The surface this nanobody covers is a largely helical patch on a VOC domain-containing protein from Bacteroidota, where small and nonpolar side chains lie beside a charged rim. Every structure here, and every gain, loss or tie in binding, is a computed estimate rather than a measurement.

Target sequence: MAIELVNWVEIPVQNMVRARKFYEAVFEFSLADVEIDGVTYPCFPNKNDDGFSGALVQYDFTSPGRSGALVYFAASPDVATMLGRVLAAGGNIIRERTEIAPGFGYYALFEDSEGNTLALQGME

Starting nanobody: QVQLVESGGALVQPGGSLRLSCAASGFTSPILAGRWYRQAPGKEREWVAGMTYDDGYTSYEDSVKGRFTISRDDARNTVYLQMNSLKPEDTAVYYCNVPSKTNYWGQGTQVTVSS

Predicted complex (target, then binder):
Amino acid sequence: MAIELVNWVEIPVQNMVRARKFYEAVFEFSLADVEIDGVTYPCFPNKNDDGFSGALVQYDFTSPGRSGALVYFAASPDVATMLGRVLAAGGNIIRERTEIAPGFGYYALFEDSEGNTLALQGME
Amino acid sequence: QVQLVESGGALVQPGGSLRLSCAASGFTSPILAGRWYRQAPGKEREWVAGMTYDDGYTSYEDSVKGRFTISRDDARNTVYLQMNSLKPEDTAVYYCNVPSKTNYWGQGTQVTVSS
Repeated sequence: MAIELVNWVEIPVQNMVRARKFYEAVFEFSLADVEIDGVTYPCFPNKNDDGFSGALVQYDFTSPGRSGALVYFAASPDVATMLGRVLAAGGNIIRERTEIAPGFGYYALFEDSEGNTLALQGME
Repeated sequence: QVQLVESGGALVQPGGSLRLSCAASGFTSPILAGRWYRQAPGKEREWVAGMTYDDGYTSYEDSVKGRFTISRDDARNTVYLQMNSLKPEDTAVYYCNVPSKTNYWGQGTQVTVSS
């Protein structure tokens, strides 16, 4: 049985309205509002669309930035196409589509609307 | 010297239309994307629409989908925003933006939707 090491990812945001617009435009999905203890979290769908894989968050103990863990989002249909969506939606490219190694696919780095450094990875 | 100049802002009635233009000059490398933002009084500047120049991909904020169309004219190095079915909540200063190593911004053009 395969083990899924990462259970949940949280992306800190400065402006929730702006961040929702960015992520919904780039990934072409609707964030689902989940209420926990009276607080609403905009959540990302998981792979099977039967649960959630993470959320946009505003906490006092984390903030948008270029440090810490680097999240690699799955690119669909491919890295170059999704980078175009990042540009159109108000993000910036930090590293253009780059081959990792033969057979390991491609990646890119981008800055989201909030100032986070993030990555895309895909086989195309 | 890089310069972005917006034009076309005006006072219009609800339901009316406007076409904004953004003329770009002074760029020494290819422009990859063009974007429109707007800033209403007392609010932060917000993204409205964007397009990529190589494949023409367009993306829109939900409240303007179906009403606004971003486009460009390669020959004149100009980006447009066609705004139809305007509403009072579209009242704002509209800014053109070109992402590069730094983000370039125009001076803004005022759109007012009022009876």

Numbering runs sequentially along each chain, without an antibody scheme. At the start, the nanobody's Ala33 and Pro99 touch target Leu87, Trp47 lies across target Ala25, Ala88 and Ala89, and Glu46 and Glu61 pair with target Lys21. Each variant carries a substitution in the nanobody and is compared with the template, the best design so far.

Would the Asp55→Asn variant be expected to outcompete the template for the target?

Prediction: No, plausibly it would lose. Neither residue at this CDR2 position keeps a steady contact with the target. The nanobody's Tyr57 loses its packing against target Ala88, but the contacts do not show why removing this charge matters. Asp55 stays.

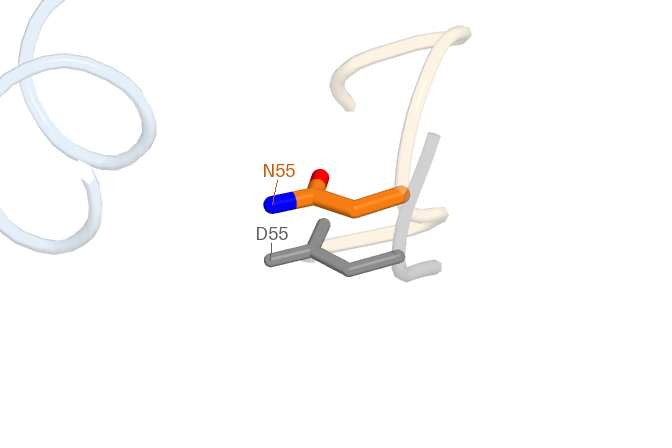
Asp55→Asn, with no target residue near enough to draw; close-ups show the old side chain in gray, the new in orange and target residues in blue. These views use one predicted model apiece and draw its polar contacts as dashes; the description keeps to bonds found in a majority of the models.

How would you characterise the modelled effect of Ser59→Phe on binding?

Prediction: Strongly unfavourable. In CDR2, Ser59 only grazes target Ala25 and Ala88, while Phe packs against both. However, the nanobody shifts, gaining contacts through CDR1 but losing others, including the salt bridge from its Glu46 to target Lys21. The ring probably fits only by displacing its neighbours, and Ser59 is kept.

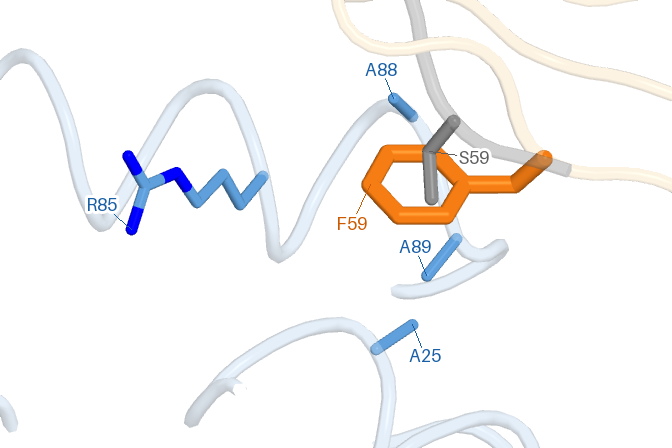
Ser59→Phe with target Ala25, Arg85, Ala88 and Ala89.

How does the Leu32→Phe variant compare with the template in predicted affinity?

Prediction: It falls short. Leu32 in CDR1 brushes target Leu87, whereas Phe finds no lasting contact. Extra hydrophobic bulk seems to offer nothing here, so the template is unchanged.

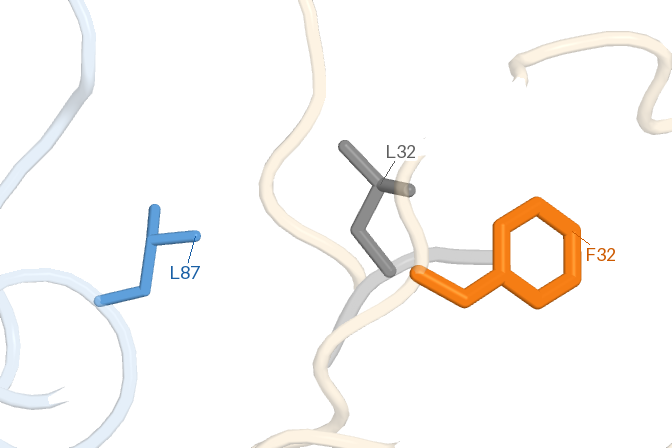
Leu32→Phe beside target Leu87.

So if I introduce Arg35→Trp, does predicted binding go down?

Prediction: Yes, it drops sharply. Arg35 in CDR1 hydrogen-bonds to the backbone of target Leu87 and Gly91 and rests against Gly90, where the helix ends. With Trp, no reliable pose emerges. A rigid ring probably cannot replace arginine's reach and spread of hydrogen-bond donors. Arg35 remains.

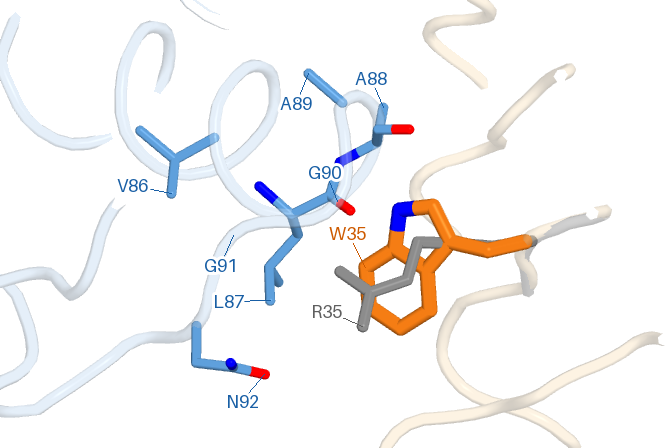
Arg35→Trp, overlaid on the template's pose, with target residues Val86 through Asn92.

Does Thr102→Arg cost us anything in modelled binding?

Prediction: No cost; binding holds about level. Neither side chain at this CDR3 position engages the target steadily, so the added charge apparently has no partner. The template keeps Thr102.

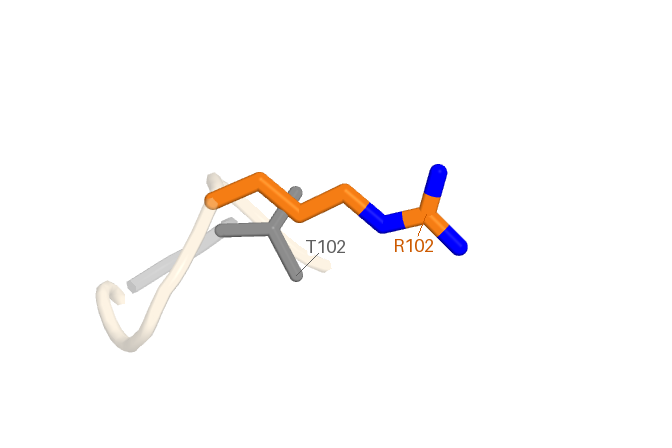
Thr102→Arg, with no target residue within drawing range.

Could you tell me whether the Leu32→Arg variant loses or gains predicted affinity?

Prediction: It gains affinity. Where Leu only skims target Leu87, Arg packs against it and forms a salt bridge with target Glu96. Arginine seems suited to this spot because its hydrocarbon stem can lie along a nonpolar residue while its charged tip reaches an acid beyond. This variant becomes the template.

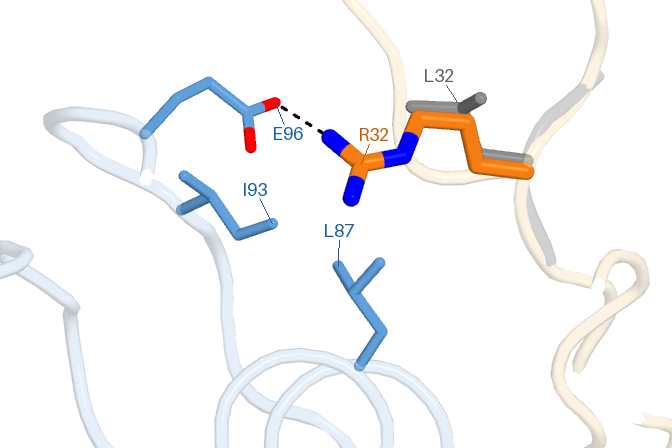
Leu32→Arg with target Leu87, Ile93 and Glu96.

Would the Tyr57→Gln variant be expected to outcompete this template?

Prediction: No, plausibly it would lose by a wide margin. Tyr57 in CDR2 packs against target Arg85 and Ala88 and, in this template, hydrogen-bonds to the backbone of target Ala25. The Gln variant cannot be placed with confidence. Gln can still form hydrogen bonds, so the loss of nonpolar packing surface is the likelier cause. Tyr57 is retained.

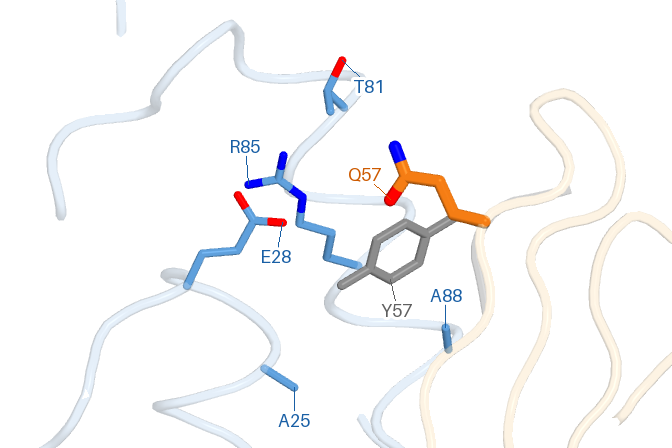
Tyr57→Gln, overlaid on the template's pose, with target Ala25, Glu28, Thr81, Arg85 and Ala88.

How would you characterise the modelled effect of Arg32→His?

Prediction: Unfavourable; binding suffers. Both the packing against target Leu87 and the salt bridge to Glu96 disappear, with no stable replacement. Histidine is shorter and mostly uncharged at neutral pH, which probably leaves it unable to do either job. Arg32 stays.

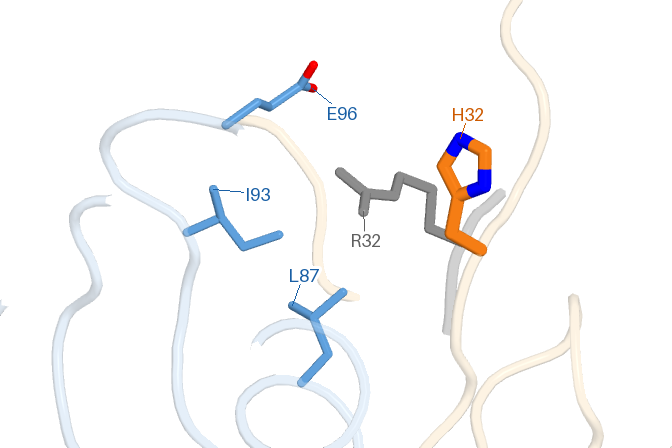
Arg32→His with target Leu87, Ile93 and Glu96.

How does the Gly50→Leu variant compare with the template in predicted affinity?

Prediction: It falls far short. Gly50 in CDR2 makes glancing contact with target Ala88, and with Leu there is no dependable pose. Glycine's lack of a side chain may be what lets the target helix sit so close. Gly50 is kept.

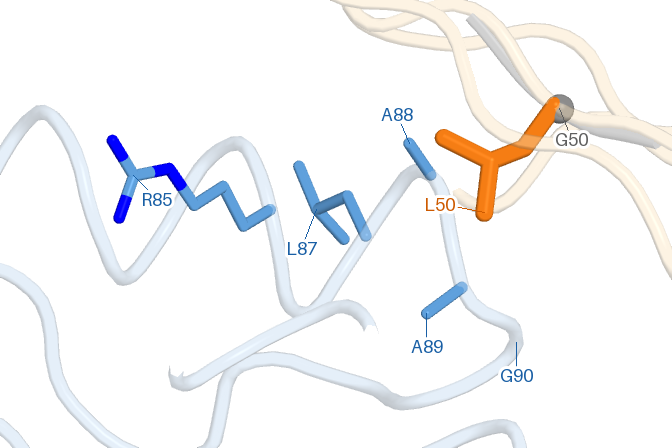
Gly50→Leu, overlaid on the template's pose, with target Arg85, Leu87, Ala88, Ala89 and Gly90.

So if I introduce Tyr57→Ile, does predicted binding go down?

Prediction: No, it holds roughly steady. Ile gives up the hydrogen bond to target Ala25 and the contact with Ala88, but packs along the helix at Thr81, Gly84 and Arg85. The nanobody's Ser59 now packs against target Ala88. Set beside the Gln result, this suggests that nonpolar packing matters more here than hydrogen bonding. With no clear gain, the template keeps Tyr57.

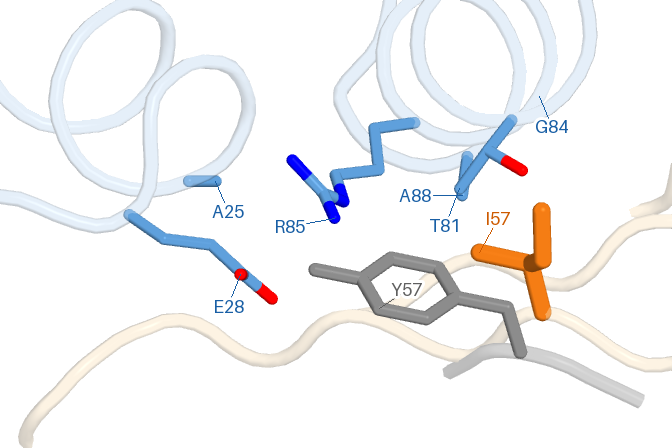
Tyr57→Ile with target Ala25, Glu28, Thr81, Gly84, Arg85 and Ala88.

Does Gly50→Ile cost us anything in modelled binding?

Prediction: Yes, a great deal. The nanobody adopts a different pose, with Ile50 against target Ala80, away from the Ala88 that Gly50 borders. As with Leu, the original arrangement appears to have no room for a bulky side chain. Gly50 stays.

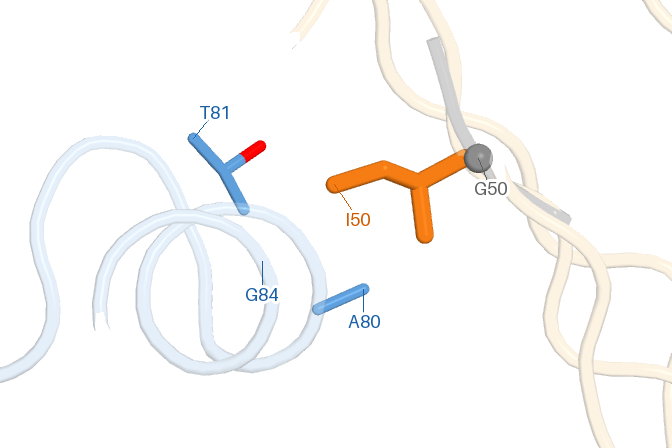
Gly50→Ile, with the template overlaid on the variant's pose, beside target Ala80, Thr81 and Gly84.

Could you tell me whether the Pro99→Tyr variant loses or gains predicted affinity?

Prediction: It gains affinity. Pro99 in CDR3 touches only target Leu87. Tyr preserves that contact, packs against target Asn92 and hydrogen-bonds to the backbone of Ile93. Its length and polar tip probably help by extending the interface from the helix onto the adjoining strand. The template now carries Leu32→Arg + Pro99→Tyr.

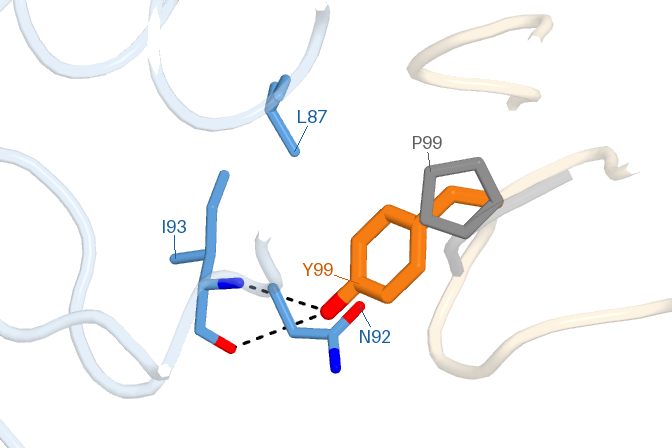
Pro99→Tyr with target Leu87, Asn92 and Ile93.

Would the Arg32→Phe variant be expected to outcompete this template?

Prediction: No, plausibly it would lose. This time Phe does pack, against target Leu83, Gly84, Leu87 and Ile93, but the salt bridge to Glu96 is gone. Other contacts rearrange too, with the nanobody's Glu44 losing its links to target Asn15 and Arg18. The added nonpolar contact apparently fails to repay these polar losses, and Arg32 remains.

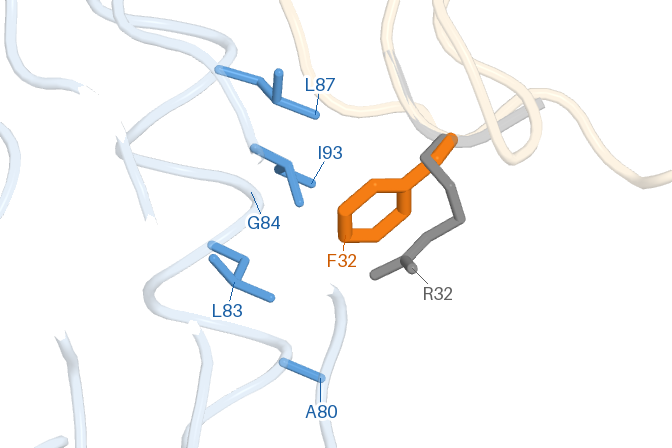
Arg32→Phe, with the template overlaid on the variant's pose, beside target Ala80, Leu83, Gly84, Leu87 and Ile93.

How would you characterise the modelled effect of Ala33→Ile?

Prediction: Strongly unfavourable. Ala33 in CDR1 sits against target Leu87, and the Ile variant yields no trustworthy pose. A methyl group probably fills the available space already, so a branched side chain would crowd the helix. Ala33 is retained.

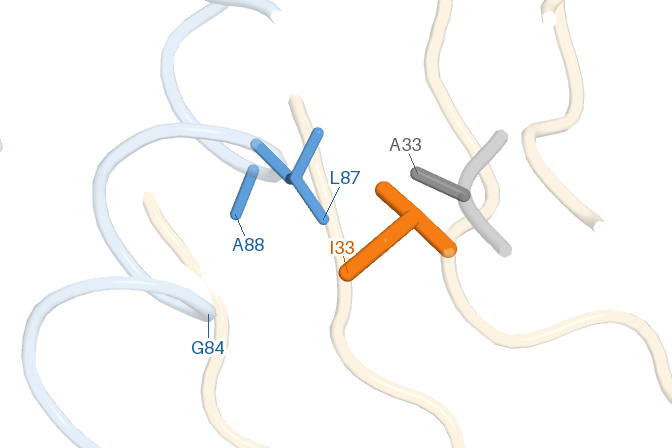
Ala33→Ile with target Gly84, Leu87 and Ala88.

How does the Tyr99→Asn variant compare with the template in predicted affinity?

Prediction: It matches the template closely. Asn gives up tyrosine's packing and its hydrogen bond to target Ile93, but forms its own hydrogen bond to target Asn92. What Tyr and Asn share, and Pro lacks, is a polar link to the strand, which may matter more than the ring. Tyr99 stays.

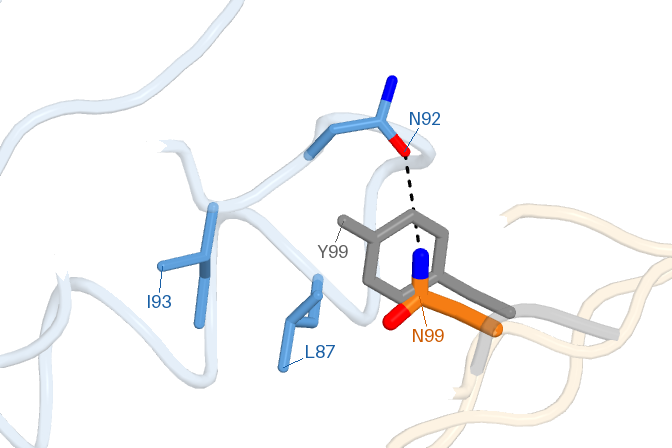
Tyr99→Asn with target Leu87, Asn92 and Ile93.

So if I introduce Tyr57→Ile now that Tyr99 is present, does predicted binding go down?

Prediction: No, it goes up. Here Tyr57 hydrogen-bonds to target Glu28 and packs against Arg85 and Ala88. Ile again settles along target Thr81, Gly84 and Arg85, and the nanobody's Thr52 gains contact with target Leu87. The same substitution is neutral alongside Pro99, so its value seems to depend on context, perhaps through closer seating on the helix. Ile57 is carried forward.

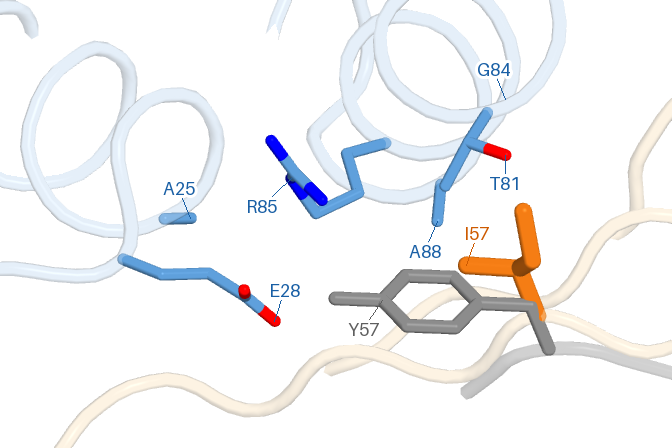
Tyr57→Ile in the Tyr99 background, with target Ala25, Glu28, Thr81, Gly84, Arg85 and Ala88.

The best design overall is Leu32→Arg + Tyr57→Ile + Pro99→Tyr. It has a confidently modelled interface and is predicted to bind far better than the starting nanobody.

Final sequence: QVQLVESGGALVQPGGSLRLSCAASGFTSPIRAGRWYRQAPGKEREWVAGMTYDDGITSYEDSVKGRFTISRDDARNTVYLQMNSLKPEDTAVYYCNVYSKTNYWGQGTQVTVSS

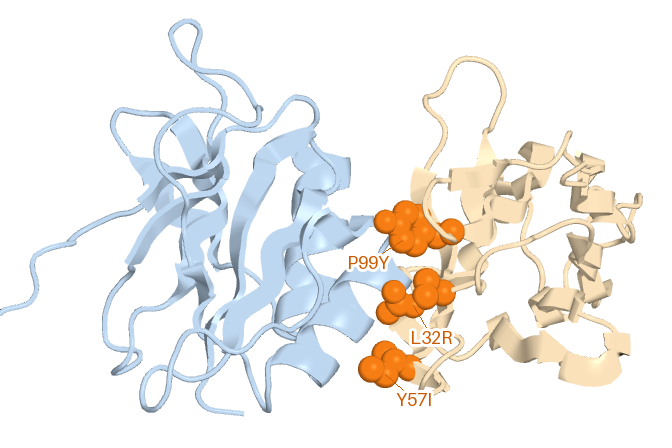
The whole final complex, with the target in pale blue, the nanobody in pale orange and side chains that differ from the start as orange spheres.

The predictions favour a binder that fits closely around the target helix bearing Leu87 and Ala88 and makes polar contacts at its edges. They favour arginine at nanobody position 35 for the target backbone at the helix end, and at position 32 to reach target Glu96. Position 57 suits a hydrophobic side chain, with Ile preferred once Tyr99 is present. Position 99 suits one that hydrogen-bonds to the target strand at Asn92 or Ile93, either Tyr or Asn. The nanobody's Trp47 covers the target's alanines, Thr52 rests on the helix, and Glu46 and Glu61 pair with target Lys21, although none of these is tested by substitution.

Above all, the predictions argue against bulk at the nanobody's Ala33, Gly50 and Ser59, where small residues appear to let the surfaces meet. They also disfavour aromatic rings in place of either arginine, Gln at position 57 and, for reasons the contacts leave open, Asn in place of Asp55.